How does a small helical protein grip a surface that is greasy, positively charged and built largely from loops? That is the problem posed by this site on a GRAM domain-containing protein from Candidatus Lokiarchaeota archaeon, where hydrophobic side chains sit among lysines, arginines and exposed backbone.

The target: MPLFKKRTREIKQKFAGNDILLTSRGANFFGQESKGLGQIRGNGVLLLTNKELYFGMWTPKKDLKIPIVAIKSIENPKSFLGKSVLRKLLKINFINDGDDLDAAAWYVKDLVSWTQELEQLIRNIKNF

The starting minibinder, 73 residues long: NLEEEMKKEFKEMFKFRKRLYAFIEEQMENENVSDELDDRLEKIADNFDEEYKKFTKTMSELMKLKKELEALQ

This is the structural model for those sequences.
Amino acid sequence: MPLFKKRTREIKQKFAGNDILLTSRGANFFGQESKGLGQIRGNGVLLLTNKELYFGMWTPKKDLKIPIVAIKSIENPKSFLGKSVLRKLLKINFINDGDDLDAAAWYVKDLVSWTQELEQLIRNIKNF
Amino acid sequence: NLEEEMKKEFKEMFKFRKRLYAFIEEQMENENVSDELDDRLEKIADNFDEEYKKFTKTMSELMKLKKELEALQ
């Protein structure tokens, strides 16, 4: 039975007019490079549309929005910001709202699907 | 002093959050989570969000005050 049904529904409602390609409930956020000592890690909902990658932390309610057009590359490292895991992570290198190179990473159960969908979206943009 | 009290409150708040997330992670693998348990988790998380919001607002106000006082030096 999934946790945080209410706040998950609230997040999905933000994208009711979009085609949601993937959702990961319980994605584990490993942090964002630009946040430095202000890091807040935790679980939440990771959601992909044809326009953006969205993460909404369950508590505290904080979000991260990464437009597909801002993504520079995808990596699958075993560690991020000094934390290591037994499985590879989804790491996104992107240009943030301050026009600086940034990165964020998550542990997700279906890493292959997430990586393939993101790579396909990036390829589609580069071909146009 | 005020800075020491703010640091203490932050530490206690995140100590509780760590325990809350340990429970959350345990329940993520539980196939028998009831709607009642999930509703209670939602309420607990709402309370944490309110406390976090109050704390971050107060911290921001304190940092602004410190900068203003330093500028008078």

All structures and binding outcomes here are computed, and none was measured at the bench. Each trial alters the best design so far, and its swaps carry forward only if they improve on it.

## Trial 1: Q27→I

Problem: Binder Q27, in helix 1, rests against target L3. What does Q27→I do?

Solution: The calculation disfavors it. Isoleucine still meets L3, so the contacts leave the setback unexplained.

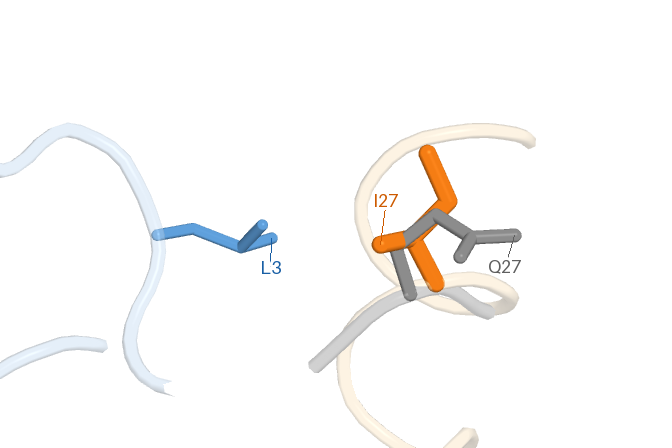
Q27→I beside target L3, with the old side chain gray, the new one orange and the target blue. These views use one predicted model apiece and draw its polar contacts as dashes; the discussion ignores those that don't recur across predictions.

## Trial 2: E31→D

Problem: E31, in the binder's loop, grazes target M1. Does shortening it with E31→D matter?

Solution: The calculation has no real preference. D31 makes a backbone-to-backbone hydrogen bond with M1, while binder E42 loses its bond to the target's K5 backbone, perhaps an even trade.

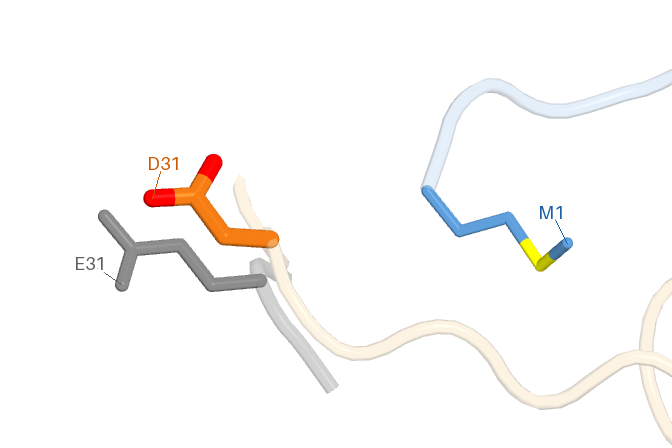
E31→D beside target M1.

## Trial 3: S34→A

Problem: Binder loop residue S34 has no lasting target contact. What happens when S34→A removes its hydroxyl?

Solution: The swap is strongly disfavored, and the complex can no longer be modelled reliably. Serine often caps the start of a helix, so S34 may help organize helix 2.

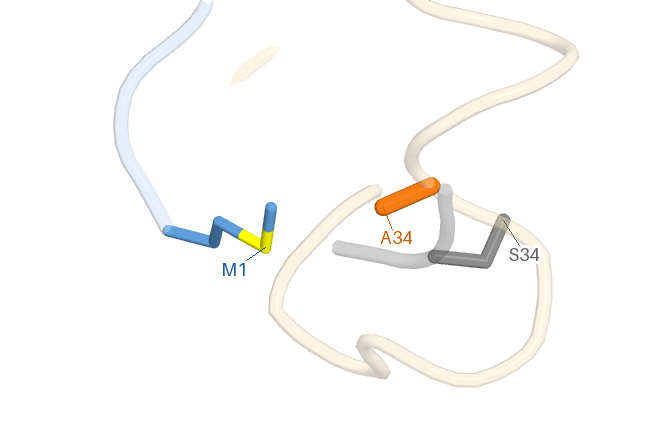
S34→A with target M1.

## Trial 4: Y21→E

Problem: Y21, in binder helix 1, lies against target G42, N43 and T59, hydrogen-bonding to the backbone of N43 and T59. How does Y21→E fare?

Solution: The calculation favors it, making this the best design so far. E21 gives up T59 but keeps G42 and the N43 backbone bond, and adds a bond to the N43 side chain. Binder E25 also bonds to N43, while binder M28 and L41 gain contact with target W58 and L3, respectively. A smaller, polar residue may suit N43 and let the helices settle more snugly.

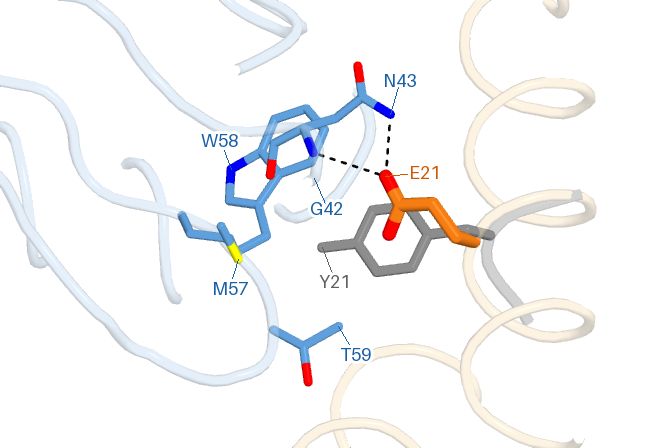
Y21→E among target G42, N43, M57, W58 and T59.

## Trial 5: E21→D and A45→W

Problem: Binder E21 now holds target G42 and N43, while A45 in helix 2 sits against target F4 and T59. What comes of pairing E21→D with A45→W?

Solution: The pair is heavily disfavored, leaving no dependable bound structure. Aspartate may fall short of N43, or tryptophan may not fit; this trial cannot separate the two.

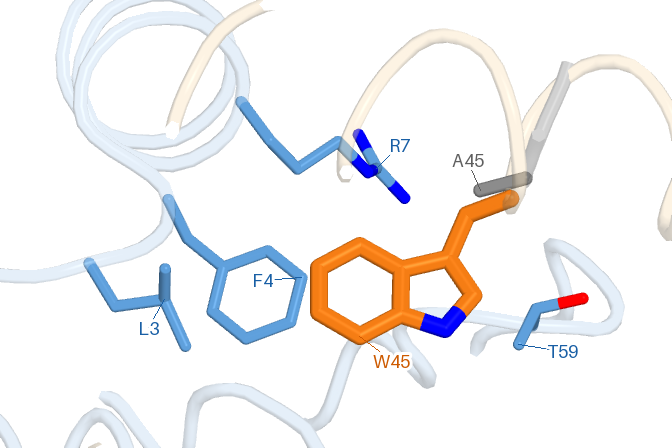
A45→W with target L3, F4, R7 and T59.

## Trial 6: K53→E

Problem: K53, in binder helix 2, makes no consistent target contact. Does reversing its charge with K53→E register?

Solution: The result is essentially unchanged. E53 also stays clear of the target, which probably explains the tolerance, although some contacts lapse elsewhere, including binder F14's with target I40.

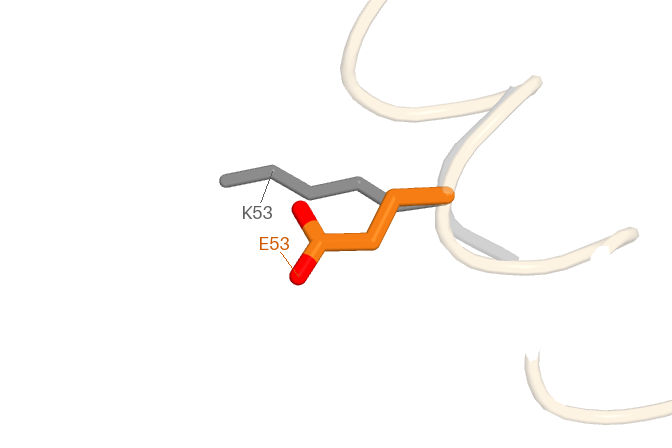
K53→E, with no target residue near enough to draw.

## Trial 7: E31→D

Problem: With E21 in place, binder E31 shares a backbone hydrogen bond with target M1. What does E31→D do in this setting?

Solution: It is neither favored nor disfavored. D31 only brushes M1, suggesting that this bond counts for little.

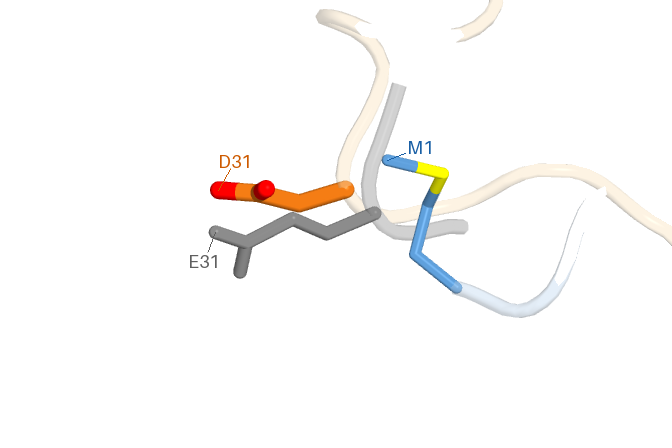
E31→D next to target M1.

## Trial 8: E42→R

Problem: E42, in binder helix 2, touches target F4, K6 and R7, bonds to the backbone of K6 and R7, and forms a salt bridge with R7. What follows from E42→R?

Solution: The calculation disfavors it by a wide margin and finds no trustworthy binding arrangement. Arginine probably repels this basic stretch, and its side chain cannot accept hydrogen bonds from backbone amides.

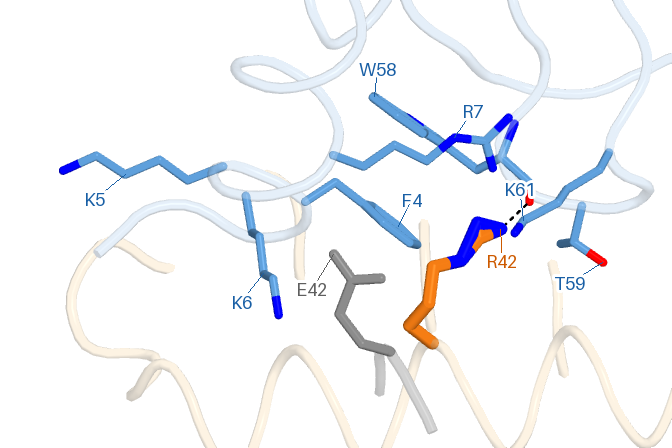
E42→R with nearby target residues, including F4, K5, K6 and R7.

## Trial 9: L41→S and A45→Y

Problem: In binder helix 2, L41 leans on target L3 and F4, and A45 on target F4 and T59. How do L41→S and A45→Y fare together?

Solution: They are strongly disfavored. S41 scarcely reaches L3 and F4, Y45 keeps alanine's partners, and binder M28 loses target N43 and W58. Lost hydrophobic cover, crowding by tyrosine or both could be responsible.

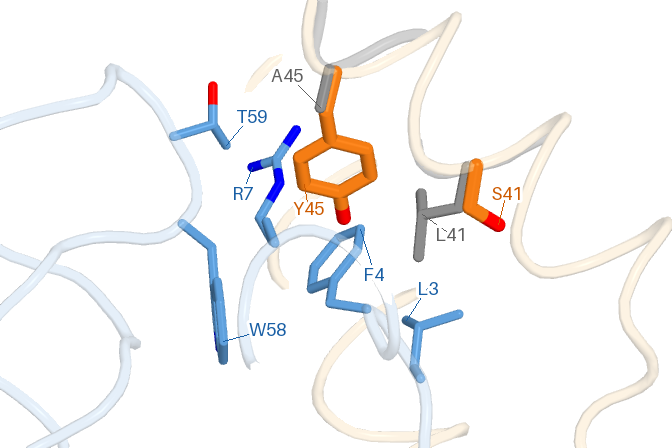
L41→S and A45→Y with target L3, F4, R7, W58 and T59.

## Trial 10: F48→Q and D49→E

Problem: Farther along binder helix 2, F48 covers target P60, while D49 forms a salt bridge with target R7 and a hydrogen bond with T59. What about F48→Q with D49→E?

Solution: This combination is disfavored by the calculation. Q48 leaves P60 and only skims T59. E49 trades its old partners for P60 and the target's K61 backbone. Losing either the ring against proline or the salt bridge could account for the decline.

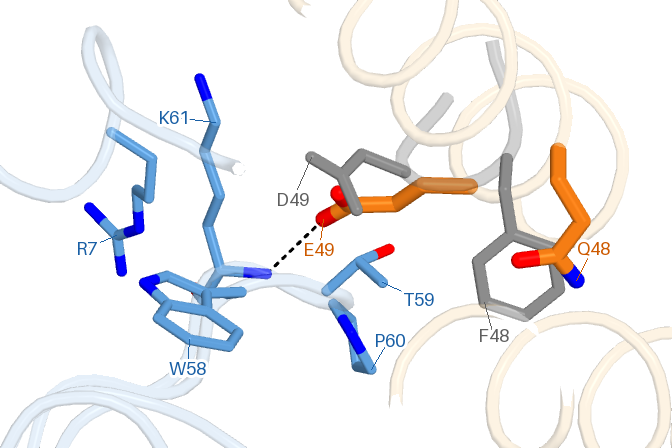
F48→Q and D49→E with target R7, W58, T59, P60 and K61.

## Trial 11: E21→K

Problem: Binder E21 touches target G42 and bonds to both the backbone and side chain of N43. Where does E21→K lead?

Solution: The calculation sharply disfavors lysine and cannot place the binder with any certainty. This position probably needs a hydrogen-bond acceptor, which glutamate and tyrosine side chains offer and lysine's lacks.

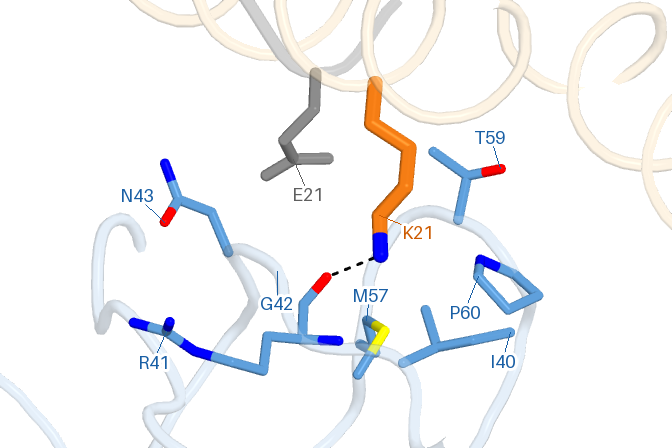
E21→K with target residues including R41, G42, N43 and T59.

## Trial 12: Y52→E

Problem: Y52, in binder helix 2, lies across target I40 and P60. What is the effect of Y52→E?

Solution: Glutamate is disfavored here. E52 has no lasting target contact, and binder F14 also loses I40. This nonpolar patch seems to suit a broad ring better than a charge.

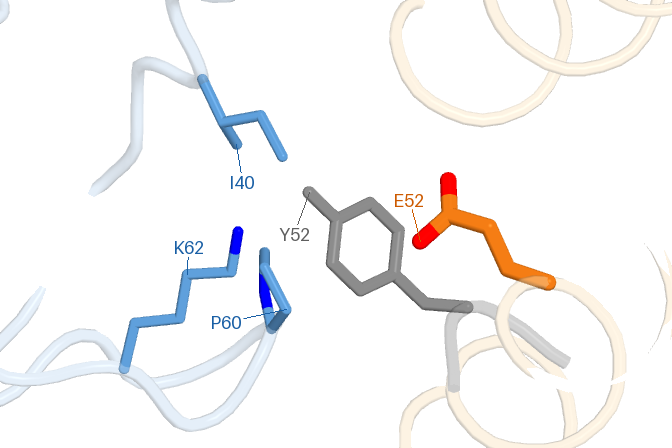
Y52→E with target I40, P60 and K62.

## Trial 13: N32→F

Problem: Binder loop residue N32 just reaches target M1. Does N32→F make a difference?

Solution: The calculation rates the two about equally. F32 does settle against M1, but a chain terminus may be too mobile to reward the contact.

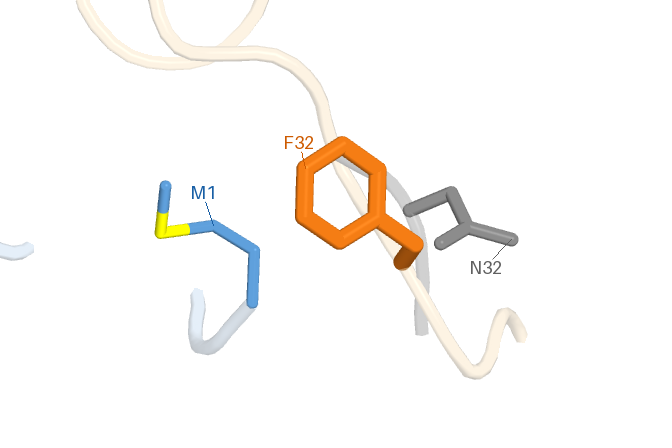
N32→F beside target M1.

## Trial 14: E31→L and D35→W

Problem: Binder E31 has its backbone bond to target M1, and D35, at the start of helix 2, forms a salt bridge with target K5. What do E31→L and D35→W bring?

Solution: Together they are heavily disfavored, and no reliable complex emerges. Losing the salt bridge or disturbing the turn into helix 2 is plausible, but neither swap is tested alone.

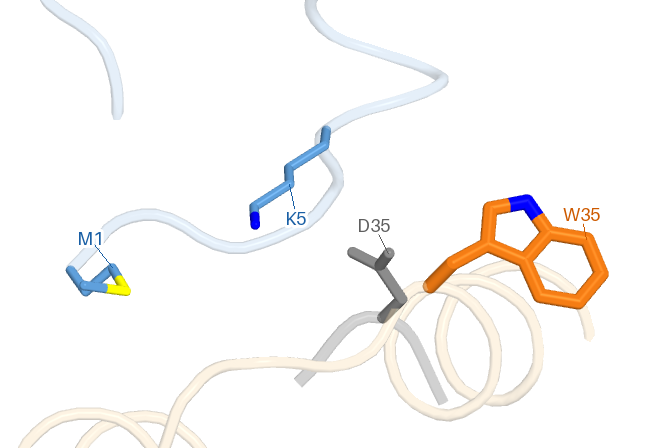
D35→W with target M1 and K5.

## Trial 15: R17→H and L65→K

Problem: R17, in binder helix 1, touches target P60 and bonds to the backbone of R41 and T59. L65, in helix 2, has no regular target partner. How do R17→H and L65→K fare?

Solution: The pair is favored by the calculation, and both swaps join the best design so far. H17 drops R41, keeps P60 and the T59 bond, and picks up target I40 as binder F14 releases it. Binder Y52 gains target K62, while K65 stays off the interface. Histidine may fit the I40 and P60 patch better, or lysine may improve the binder's own surface, so neither can claim the credit alone.

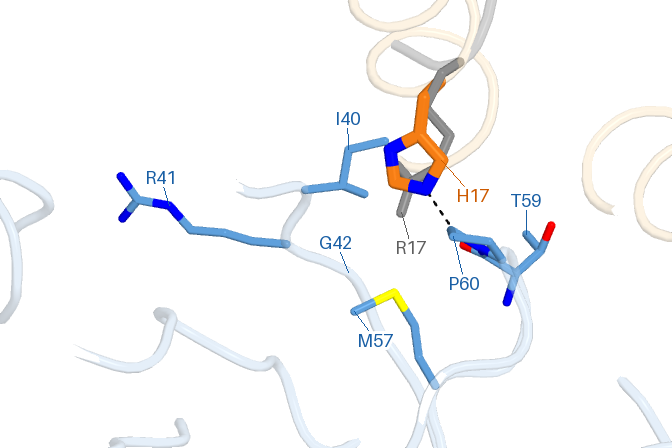
R17→H with target I40, R41, G42, M57, T59 and P60.

## Trial 16: E42→V

Problem: Binder E42 still touches target F4, bonds to the K6 and R7 backbone, and pairs with R7's charge. What happens with E42→V?

Solution: The calculation disfavors valine. V42 retains only F4. Taken with the arginine result, this suggests that the carboxylate's polar bonds are what matter here.

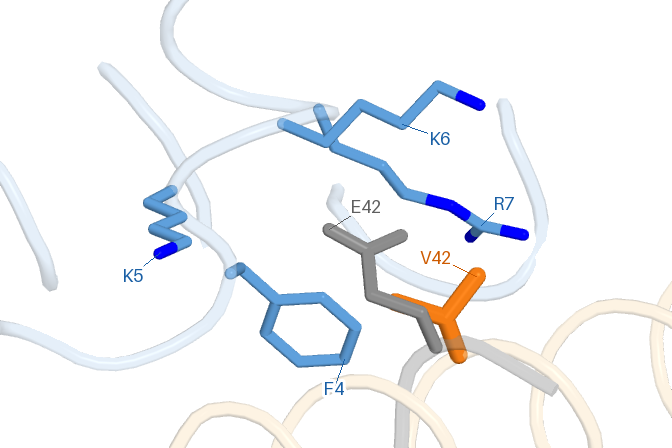
E42→V with target F4, K5, K6 and R7.

## Trial 17: E9→K and E31→D

Problem: E9, in binder helix 1, has no persistent target contact, and binder E31 bonds to target M1 through its backbone. What do E9→K and E31→D change?

Solution: The prediction hardly moves. K9 finds no partner and D31 merely grazes M1, consistent with both being peripheral.

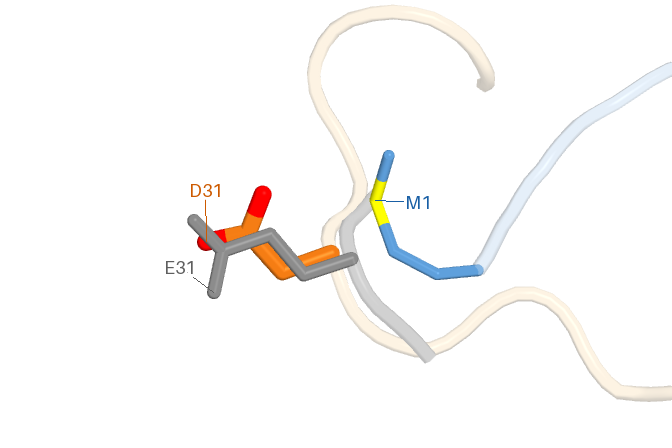
E31→D near target M1.

## Trial 18: E31→D and E61→K

Problem: Binder E31 shares its backbone bond with target M1, while E61 in helix 2 lies off the interface. What results from E31→D with E61→K?

Solution: The calculation is largely indifferent. D31 keeps the M1 bond this time and K61 stays unengaged, so the interface probably feels little change.

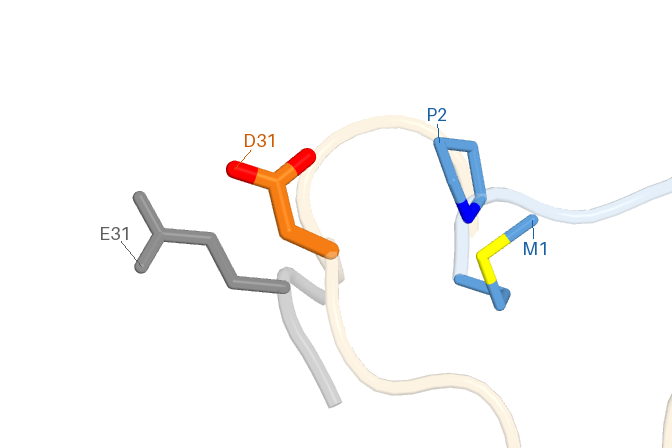
E31→D with target M1 and P2.

## What this target wants

The best design overall comes from trial 15. It carries Y21→E, R17→H and L65→K, is strongly favored over the start, and has a confidently predicted interface.

Its sequence: NLEEEMKKEFKEMFKFHKRLEAFIEEQMENENVSDELDDRLEKIADNFDEEYKKFTKTMSELMKKKKELEALQ

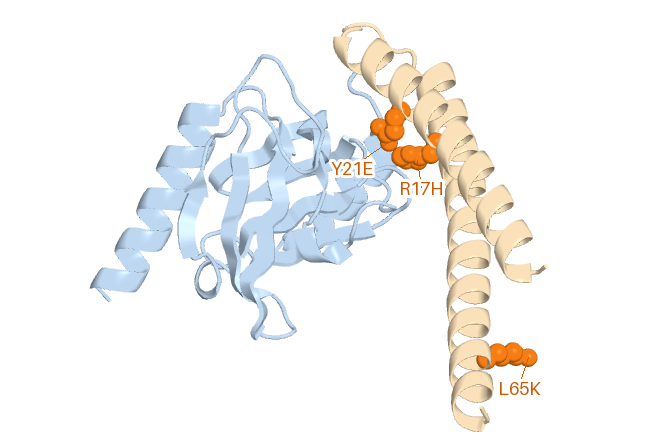
The final complex, with the target pale blue, the binder pale orange and the changed side chains H17, E21 and K65 as orange spheres.

The predictions favor acids facing the target's basic stretch from K5 to R7. The evidence is clearest for binder E42, while D35, D38, D46 and D49 also bond there in the model. On helix 1, glutamate at 21 is the preferred partner for target N43.

They also favor covering the target's nonpolar patches. Binder L41 and the small A45 sit against target F4, and the rings of H17, F48 and Y52 gather around target P60 and I40, though of these only Y52 was tested alone.

The swaps to avoid, by these predictions, are a positive charge at binder 21 or 42, valine at 42, glutamate at 52 and alanine in place of S34. Large aromatics at 35 or 45 are suspect, but appeared only in paired swaps. Binder positions 9, 32, 53 and 61 tolerate the changes tried, as 31 tolerates aspartate, with no clear gain in predicted binding.